# Redesigning an antibody against the ribonuclease P/MRP 25kDa subunit

The target was the ribonuclease P/MRP 25kDa subunit from Percomorphaceae: MRVKEGSKIRNLLQFASDRMQGEGDSTRTAVRQVVFTGSGRGITKTITCVEILKRKVEGLHQLSKLYFKTVNEIWESPQQEAAALTVETTVPAICILLSKDPLDPQEPGYQPPHPQCS

The starting antibody Fv had a heavy chain (HC) and a light chain (LC), each numbered sequentially: VH: QVQLVQSGAEVKKPGASVKLSCKASGYYFSETYINWVRQAPGQGLEWIGRILVGLGIPSYAQKFQGRATLTADESTSTAYMELSSLRSEDTAVYFCARDDLDSDYSLLDYWGQGTLVTVSS VL: DIQMTQSPSSLSASVGDRVTITCRASQSISYDLNWYQQKPGKAPKLLIYAASTLQSGVPSRFSGSGSGTDFTLTISSLQPEDFATYYCQQTLSEPWTFGQGTKVEIK

Structure prediction before any mutation:
């Protein structure tokens, strides 16, 4: 799931929670993993979504990786003339895996399930 | 432009192993799954497994658990599949395919050209 | 594992015909169903995901419908380039499983 600055946390959480718990359809097989990604100003929302989901769904293992990526921004001419300008920009990004199945606790960025039980 | 280019055809004897490669370009390799799917001659498609590239976490169909090993090298944008203890039933075209993490659903939007692996005595 | 059963296994049709292919899952998969087209000697091509969402660049004559266990791919007016084998795939539960395929042939 890609999290952007304009994303609504409630909608992302409802979708992810329903997918992981099978709510709304008792015959559904629940998924065992969900991945959240976000970059730039979306990183804070990505982390927020993940922390809230970990409280809604028990037993989630977490693995997170921070990195940088280069993106091309298209800058349009203010005079409505020819080609748009492409500018390379480096932004921070995060990828977070939440899993019902155990993950390698030796991996950098591993977090065990929510501490209420530990 | 998204592109997945696979390694060339392989001929192996029963009991051997094969390691196939899938080189990605035109997108952020680390922000995807790479799936592996095979197709025996005249047959349908069979999912082997996938790897979450950026985190290096594979998953496998149980049929291939213990025989298949999925890896990825982010520095070369290349995914690998190794299949051990080959049998004649493993003769197939092996595809790699991208699942873009931007979608809320799992899907295979770009595929490699396929690699034929032939296992014969 | 979730089994996917396609019907028919093959069909013959003429250019301009309406073609319907069905796919049945052995248990509910909600909307987690994709459709692929494969021509001989080529990799599969994604047509539809999430049961009914058309992939970018796919002609609007392709449509998908259904949810739960029963799904349909429809080609409203068959074109010469549409003669191929079509596969459904479920992506709710690993292993991702495919239908056995439906071959669409020239009549």

All structures and mutation effects were predicted by computation, and none was measured in an experiment.

## HC CDR3 and LC CDR3

The first step changed D to P at HC position 104 and S to L at LC position 93. The aspartate had rested against target F15, while the serine had no lasting contact. This binder was predicted to bind more strongly than the start and became the incumbent, the design on which further mutations were made. HC P104 touched target M1 as well as F15, and LC L93 reached target T29. Added nonpolar contact at either site may have helped.

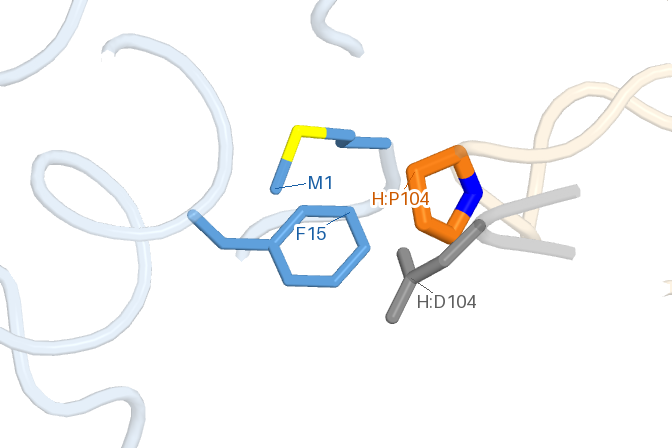
D to P at HC position 104 beside target M1 and F15, with the old side chain gray, the new one orange and target residues blue. Only one of the repeated predictions is pictured each time, with dashes for its possible hydrogen bonds; the text follows the consensus of the predictions, so the two can differ.

## HC CDR2 and the target's strands

Next came I to V at HC position 57, where isoleucine had touched target L63. The mutation helped predicted binding and was kept. The valine met target L97 instead, so the shorter branch perhaps settled more comfortably among these leucines.

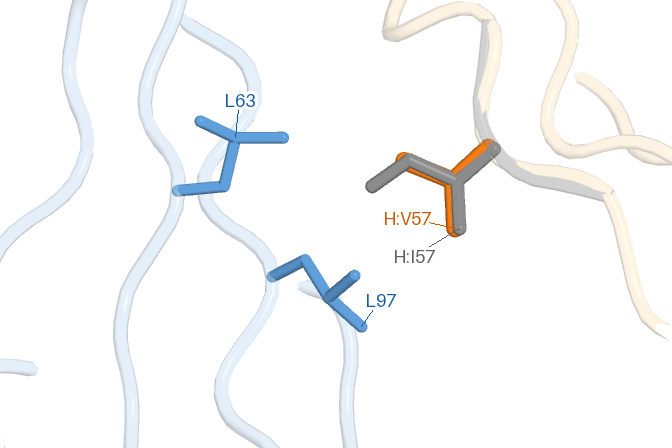
I to V at HC position 57, with target L63 and L97.

The following step changed L to D at HC position 55, whose leucine nestled among target L63, S64, K65, C95 and L97. Introduced into the incumbent, it severely impaired predicted binding and was dropped. The variant could not be placed reliably on the target. Burying a charge in this largely hydrophobic patch was probably costly, even with target K65 nearby.

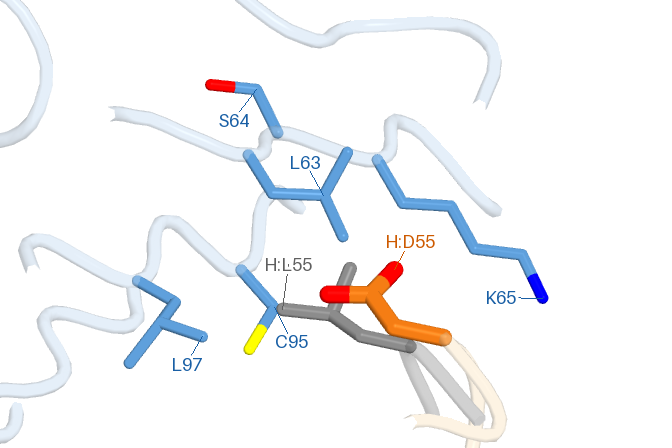
L to D at HC position 55, laid onto the earlier pose with target L63, S64, K65, C95 and L97.

L to S at HC position 55 revisited that patch, together with Y to K at HC position 33, where tyrosine had leaned on target V35. The modelled interaction lost much of its strength, and the incumbent stayed. No dependable structure emerged. Losing the leucine's packing would explain both this result and the previous one, though the lysine may have contributed.

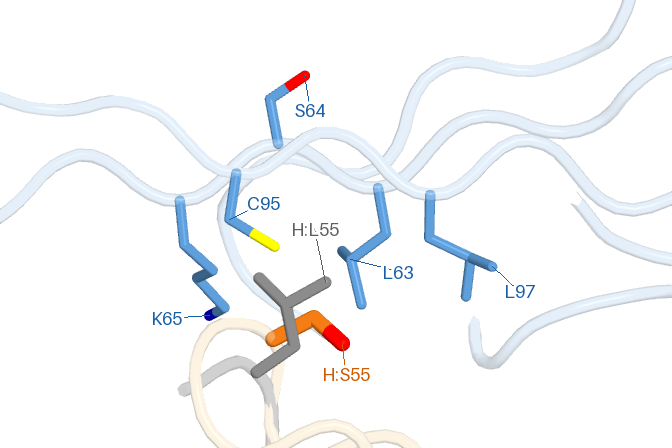
L to S at HC position 55, with target L63, S64, K65, C95 and L97.

## Around the target's N-terminus

Another step paired Y to H at HC position 28 with L to I at HC position 101. The tyrosine had no stable partner in the incumbent, while the leucine touched target V35 and T37 and shared a backbone hydrogen bond with M1. Swapped in, the pair left predicted binding about the same and was not kept. HC I101 preserved the leucine's contacts, suggesting that a similar aliphatic shape was tolerated. HC H28 met target K69 and hydrogen-bonded to the T70 backbone, with no net benefit evident.

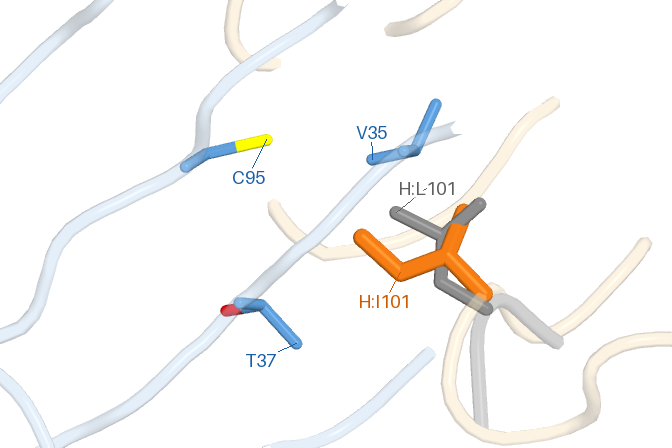
L to I at HC position 101, with target V35, T37 and C95.

R to V at HC position 50 was evaluated with P to T at HC position 104. The arginine had grazed target Q33, and the proline had rested on target F15. This binder was predicted to bind far more weakly than the incumbent and was discarded. With no trustworthy pose, contacts could not explain why. Either mutation may have disturbed the shape of the binding loops.

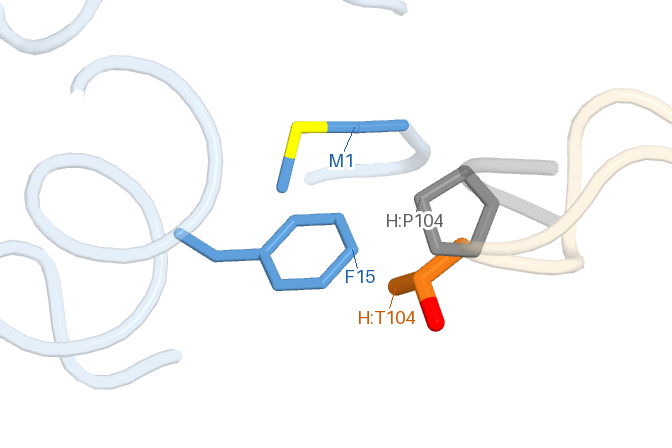
P to T at HC position 104, with target M1 and F15.

Then came D to G at HC position 102 and L to F at LC position 92. The aspartate had formed a salt bridge with target R2, and the leucine had lain along target T29, A30 and V31. The pair hurt predicted binding and was left behind. HC G102 only brushed target R2, although HC D100 took up a salt bridge to it and HC L101 a backbone hydrogen bond. LC F92 retained only target T29, and HC Y105 lost target R19. The losses apparently outweighed the replacements.

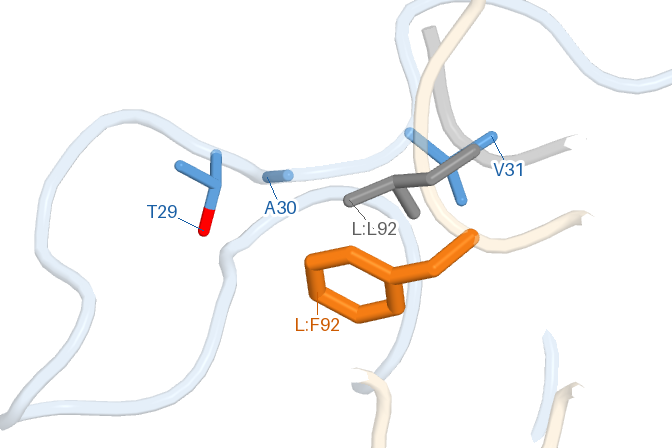
L to F at LC position 92, with target T29, A30 and V31.

## The HC loops across the target's face

The next mutations were Y to F at HC position 28 and G to P at HC position 54. The tyrosine lacked a steady contact, while the glycine's backbone hydrogen-bonded to target K65. Together they improved predicted binding, giving a new incumbent. HC F28 lay against target Y67 and K69, and HC P54 kept the hydrogen bond while adding contact with target C95. Extra packing or a stiffer loop could have been responsible.

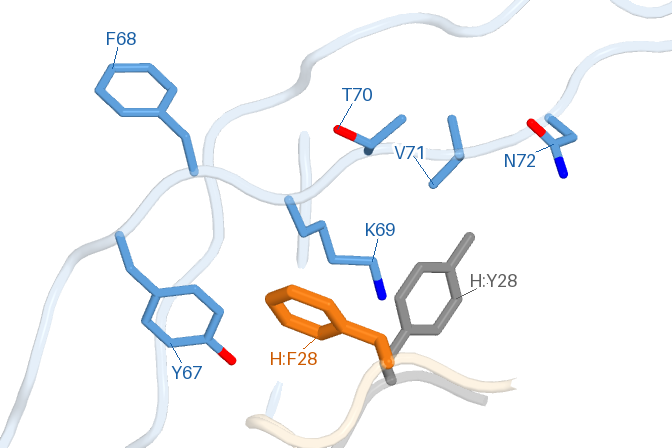
Y to F at HC position 28, with target Y67 through N72.

S to P at HC position 103 replaced a serine that just skimmed target M1. The modelled interaction lost strength against the incumbent, so serine stayed. The proline made no lasting contact, HC L101 lost its backbone bond to target M1, and packing on target V35 and S64 thinned. HC E31 and D100 gained bonds to target R2, but proline may have forced the loop into a less suitable shape.

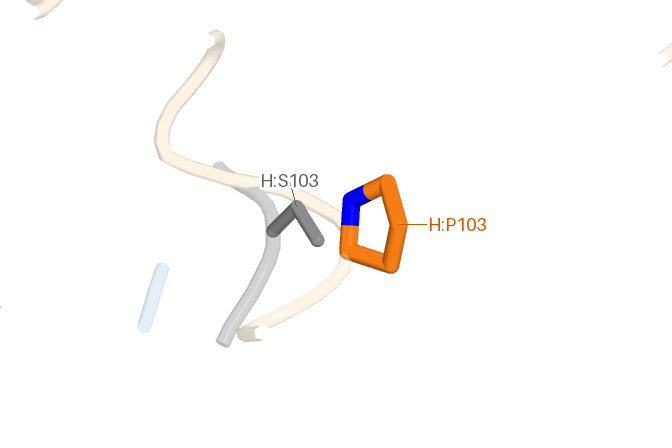
S to P at HC position 103, with no target residue near enough to draw.

L to F at HC position 52 came with S to Y at LC position 28. The leucine had contacted target L97, and the serine had grazed target T29. Swapped into the incumbent, they impaired predicted binding and were dropped. HC F52 spread over target V35, C95 and L97, and LC Y28 hydrogen-bonded to target E23 and R28. Other hydrogen bonds appeared too, but HC L101 lost target M1 and T37, and HC L55 lost target S64. The larger rings may have nudged the binder away from more valuable contacts.

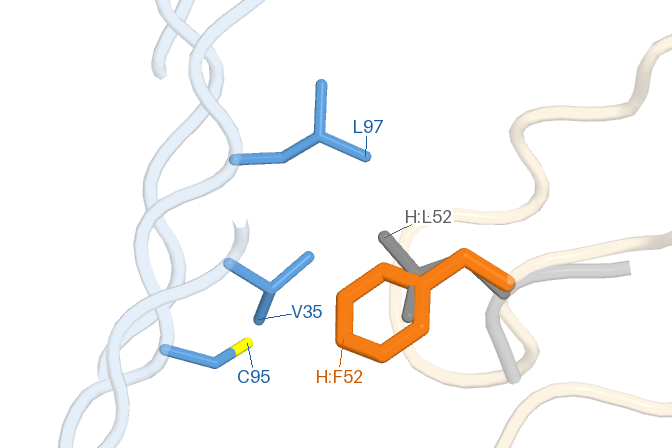
L to F at HC position 52, with target V35, C95 and L97.

## HC CDR1 and its partners

E to F at HC position 31 was evaluated alongside L to S at HC position 52. The glutamate had formed salt bridges with target R2 and K69 and a hydrogen bond with Y67, while the leucine touched target L97. Predicted binding was far weaker than the incumbent's, and neither mutation was kept. The pose was uncertain, but removing both charge pairing and hydrophobic contact was a likely cause.

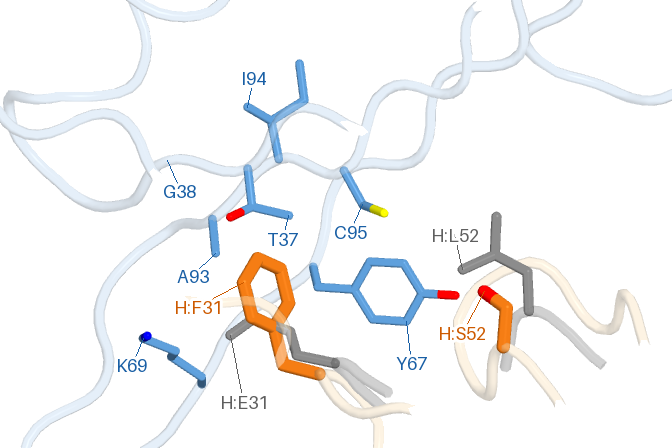
E to F at HC position 31 and L to S at HC position 52, with target residues including Y67, K69 and C95.

E to V at HC position 31 removed the same glutamate, this time with L to W at HC position 101, the leucine against target V35 and T37. The pair badly hurt predicted binding and was discarded. Again no reliable complex emerged. The lost salt bridges were a shared suspect, though tryptophan may also have been too bulky.

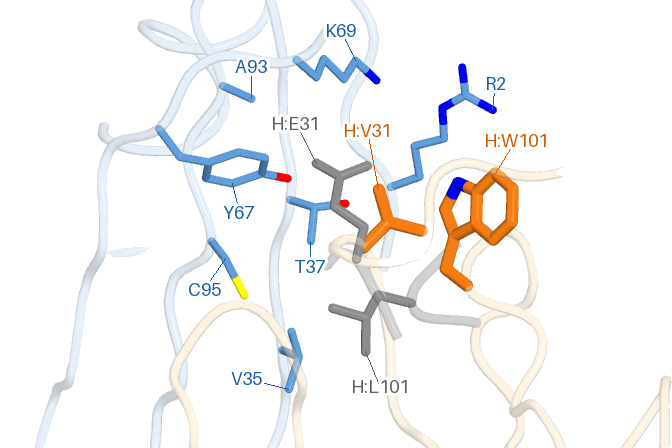
E to V at HC position 31 and L to W at HC position 101, with target residues including R2, V35, T37, Y67 and K69.

Y to R at HC position 33 was combined with W to F at LC position 96. The tyrosine had touched target V35, and the tryptophan had no persistent target contact. Once introduced, they improved predicted binding and joined the incumbent. HC R33 hydrogen-bonded to target Q33, while LC F96 still had no steady partner. The new bond was a plausible reason, but an indirect LC effect could not be excluded.

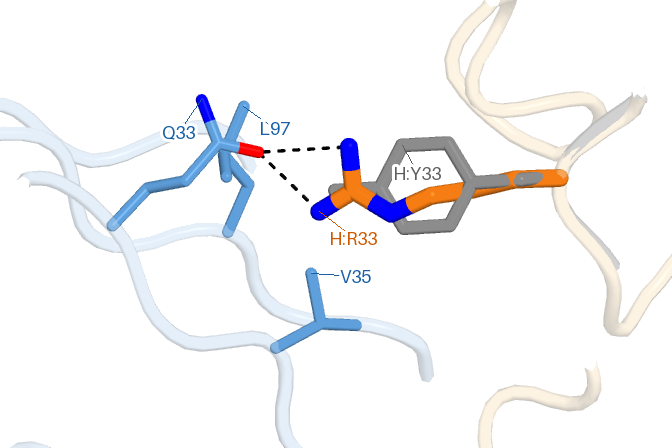
Y to R at HC position 33, with target Q33, V35 and L97.

F to Y at HC position 28 and R to K at HC position 33 then altered the ring against target Y67 and K69 and the partner of target Q33. The modelled interaction lost strength, and the incumbent stood. HC Y28 kept the packing and added a hydrogen bond to the target F68 backbone. HC K33 merely brushed target V35, leaving HC R50 to bond with target Q33. Lysine may have been a poor substitute for arginine's longer, forked side chain, though neither mutation was tested alone.

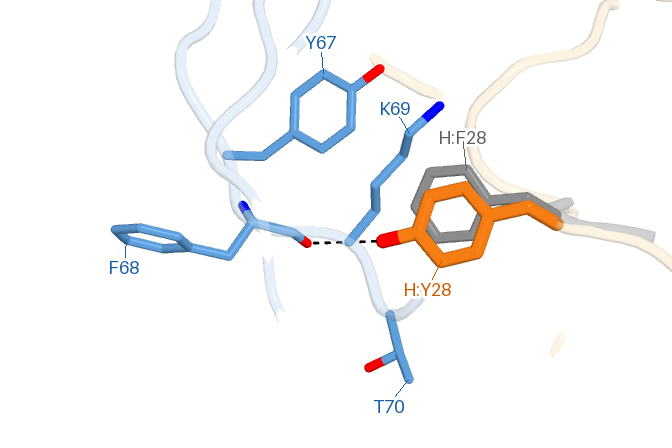
F to Y at HC position 28, with target Y67, F68, K69 and T70.

## Beside target K65 and Y67

E to D at HC position 31 shortened the partner of target R2, Y67 and K69, while P to A at HC position 54 changed that of target K65 and C95. Swapped in, they hardly altered predicted binding and were not adopted. HC D31 kept the salt bridges and hydrogen bond but lost its packing. HC A54 kept proline's contacts and added target Y67, and HC L52 reached target C95. Conserving charge and small size seemed sufficient.

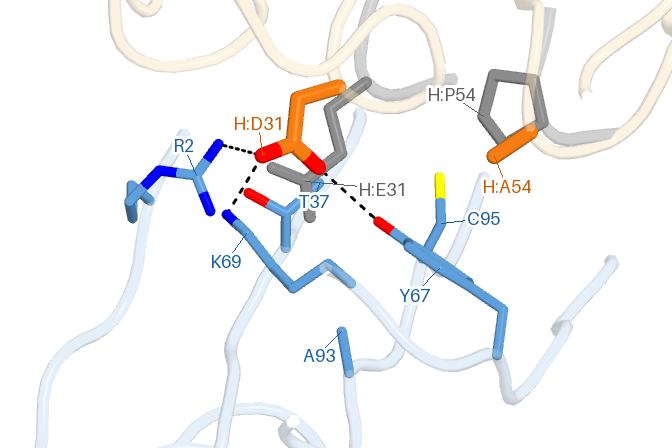
E to D at HC position 31 and P to A at HC position 54, with target residues including R2, Y67, K69 and C95.

P to W at HC position 54 was evaluated alone, replacing the proline that bonded to target K65 and touched C95. This binder was predicted to bind more weakly, so proline stayed. HC W54 kept the backbone bond and lay on target K65 and Y67 instead of C95. HC L52 lost target V35 and HC L55 lost target S64, suggesting that the large ring displaced its neighbors.

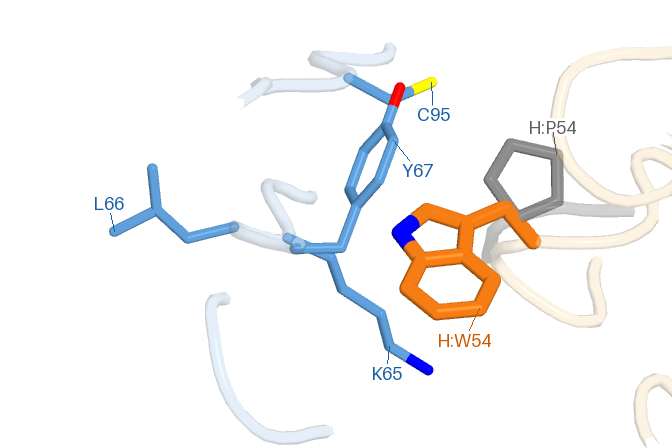
P to W at HC position 54, with target K65, L66, Y67 and C95.

## The whole interface

The best design carried HC F28, R33, P54, V57 and P104 with LC L93 and F96, and was predicted to bind far more strongly than the start: VH: QVQLVQSGAEVKKPGASVKLSCKASGYFFSETRINWVRQAPGQGLEWIGRILVPLGVPSYAQKFQGRATLTADESTSTAYMELSSLRSEDTAVYFCARDDLDSPYSLLDYWGQGTLVTVSS VL: DIQMTQSPSSLSASVGDRVTITCRASQSISYDLNWYQQKPGKAPKLLIYAASTLQSGVPSRFSGSGSGTDFTLTISSLQPEDFATYYCQQTLLEPFTFGQGTKVEIK

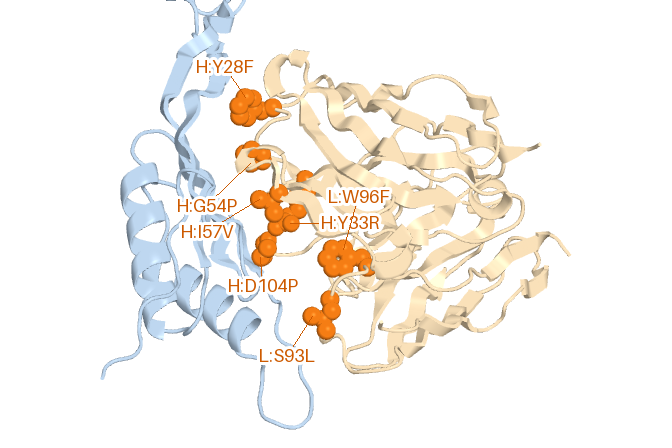
The final complex, with the target pale blue, the binder pale orange and the mutated side chains as orange spheres.

The predictions favored aliphatic side chains on the target's strands: HC L52, L55 and V57 around target L97, and leucine or isoleucine at HC position 101 against target V35 and T37. They also favored acids facing the target's basic residues, with glutamate or aspartate at HC position 31 for target R2 and K69, and probably HC D102 for R2. Salt bridges from HC E74 to target K65 and LC D32 to target R19 persisted but went untested.

A compact residue suited HC position 54. HC F28 against target Y67 and K69, HC R33 at target Q33 and HC P104 on target F15 were favored too, though each arrived with a second mutation.

The predictions argued against polar replacements at HC position 55, tryptophan at 54 and proline at 103. Paired mutations also cast doubt on hydrophobic residues at HC position 31 and large rings at 52 or 101. New contacts did not appear to pay when they displaced established ones.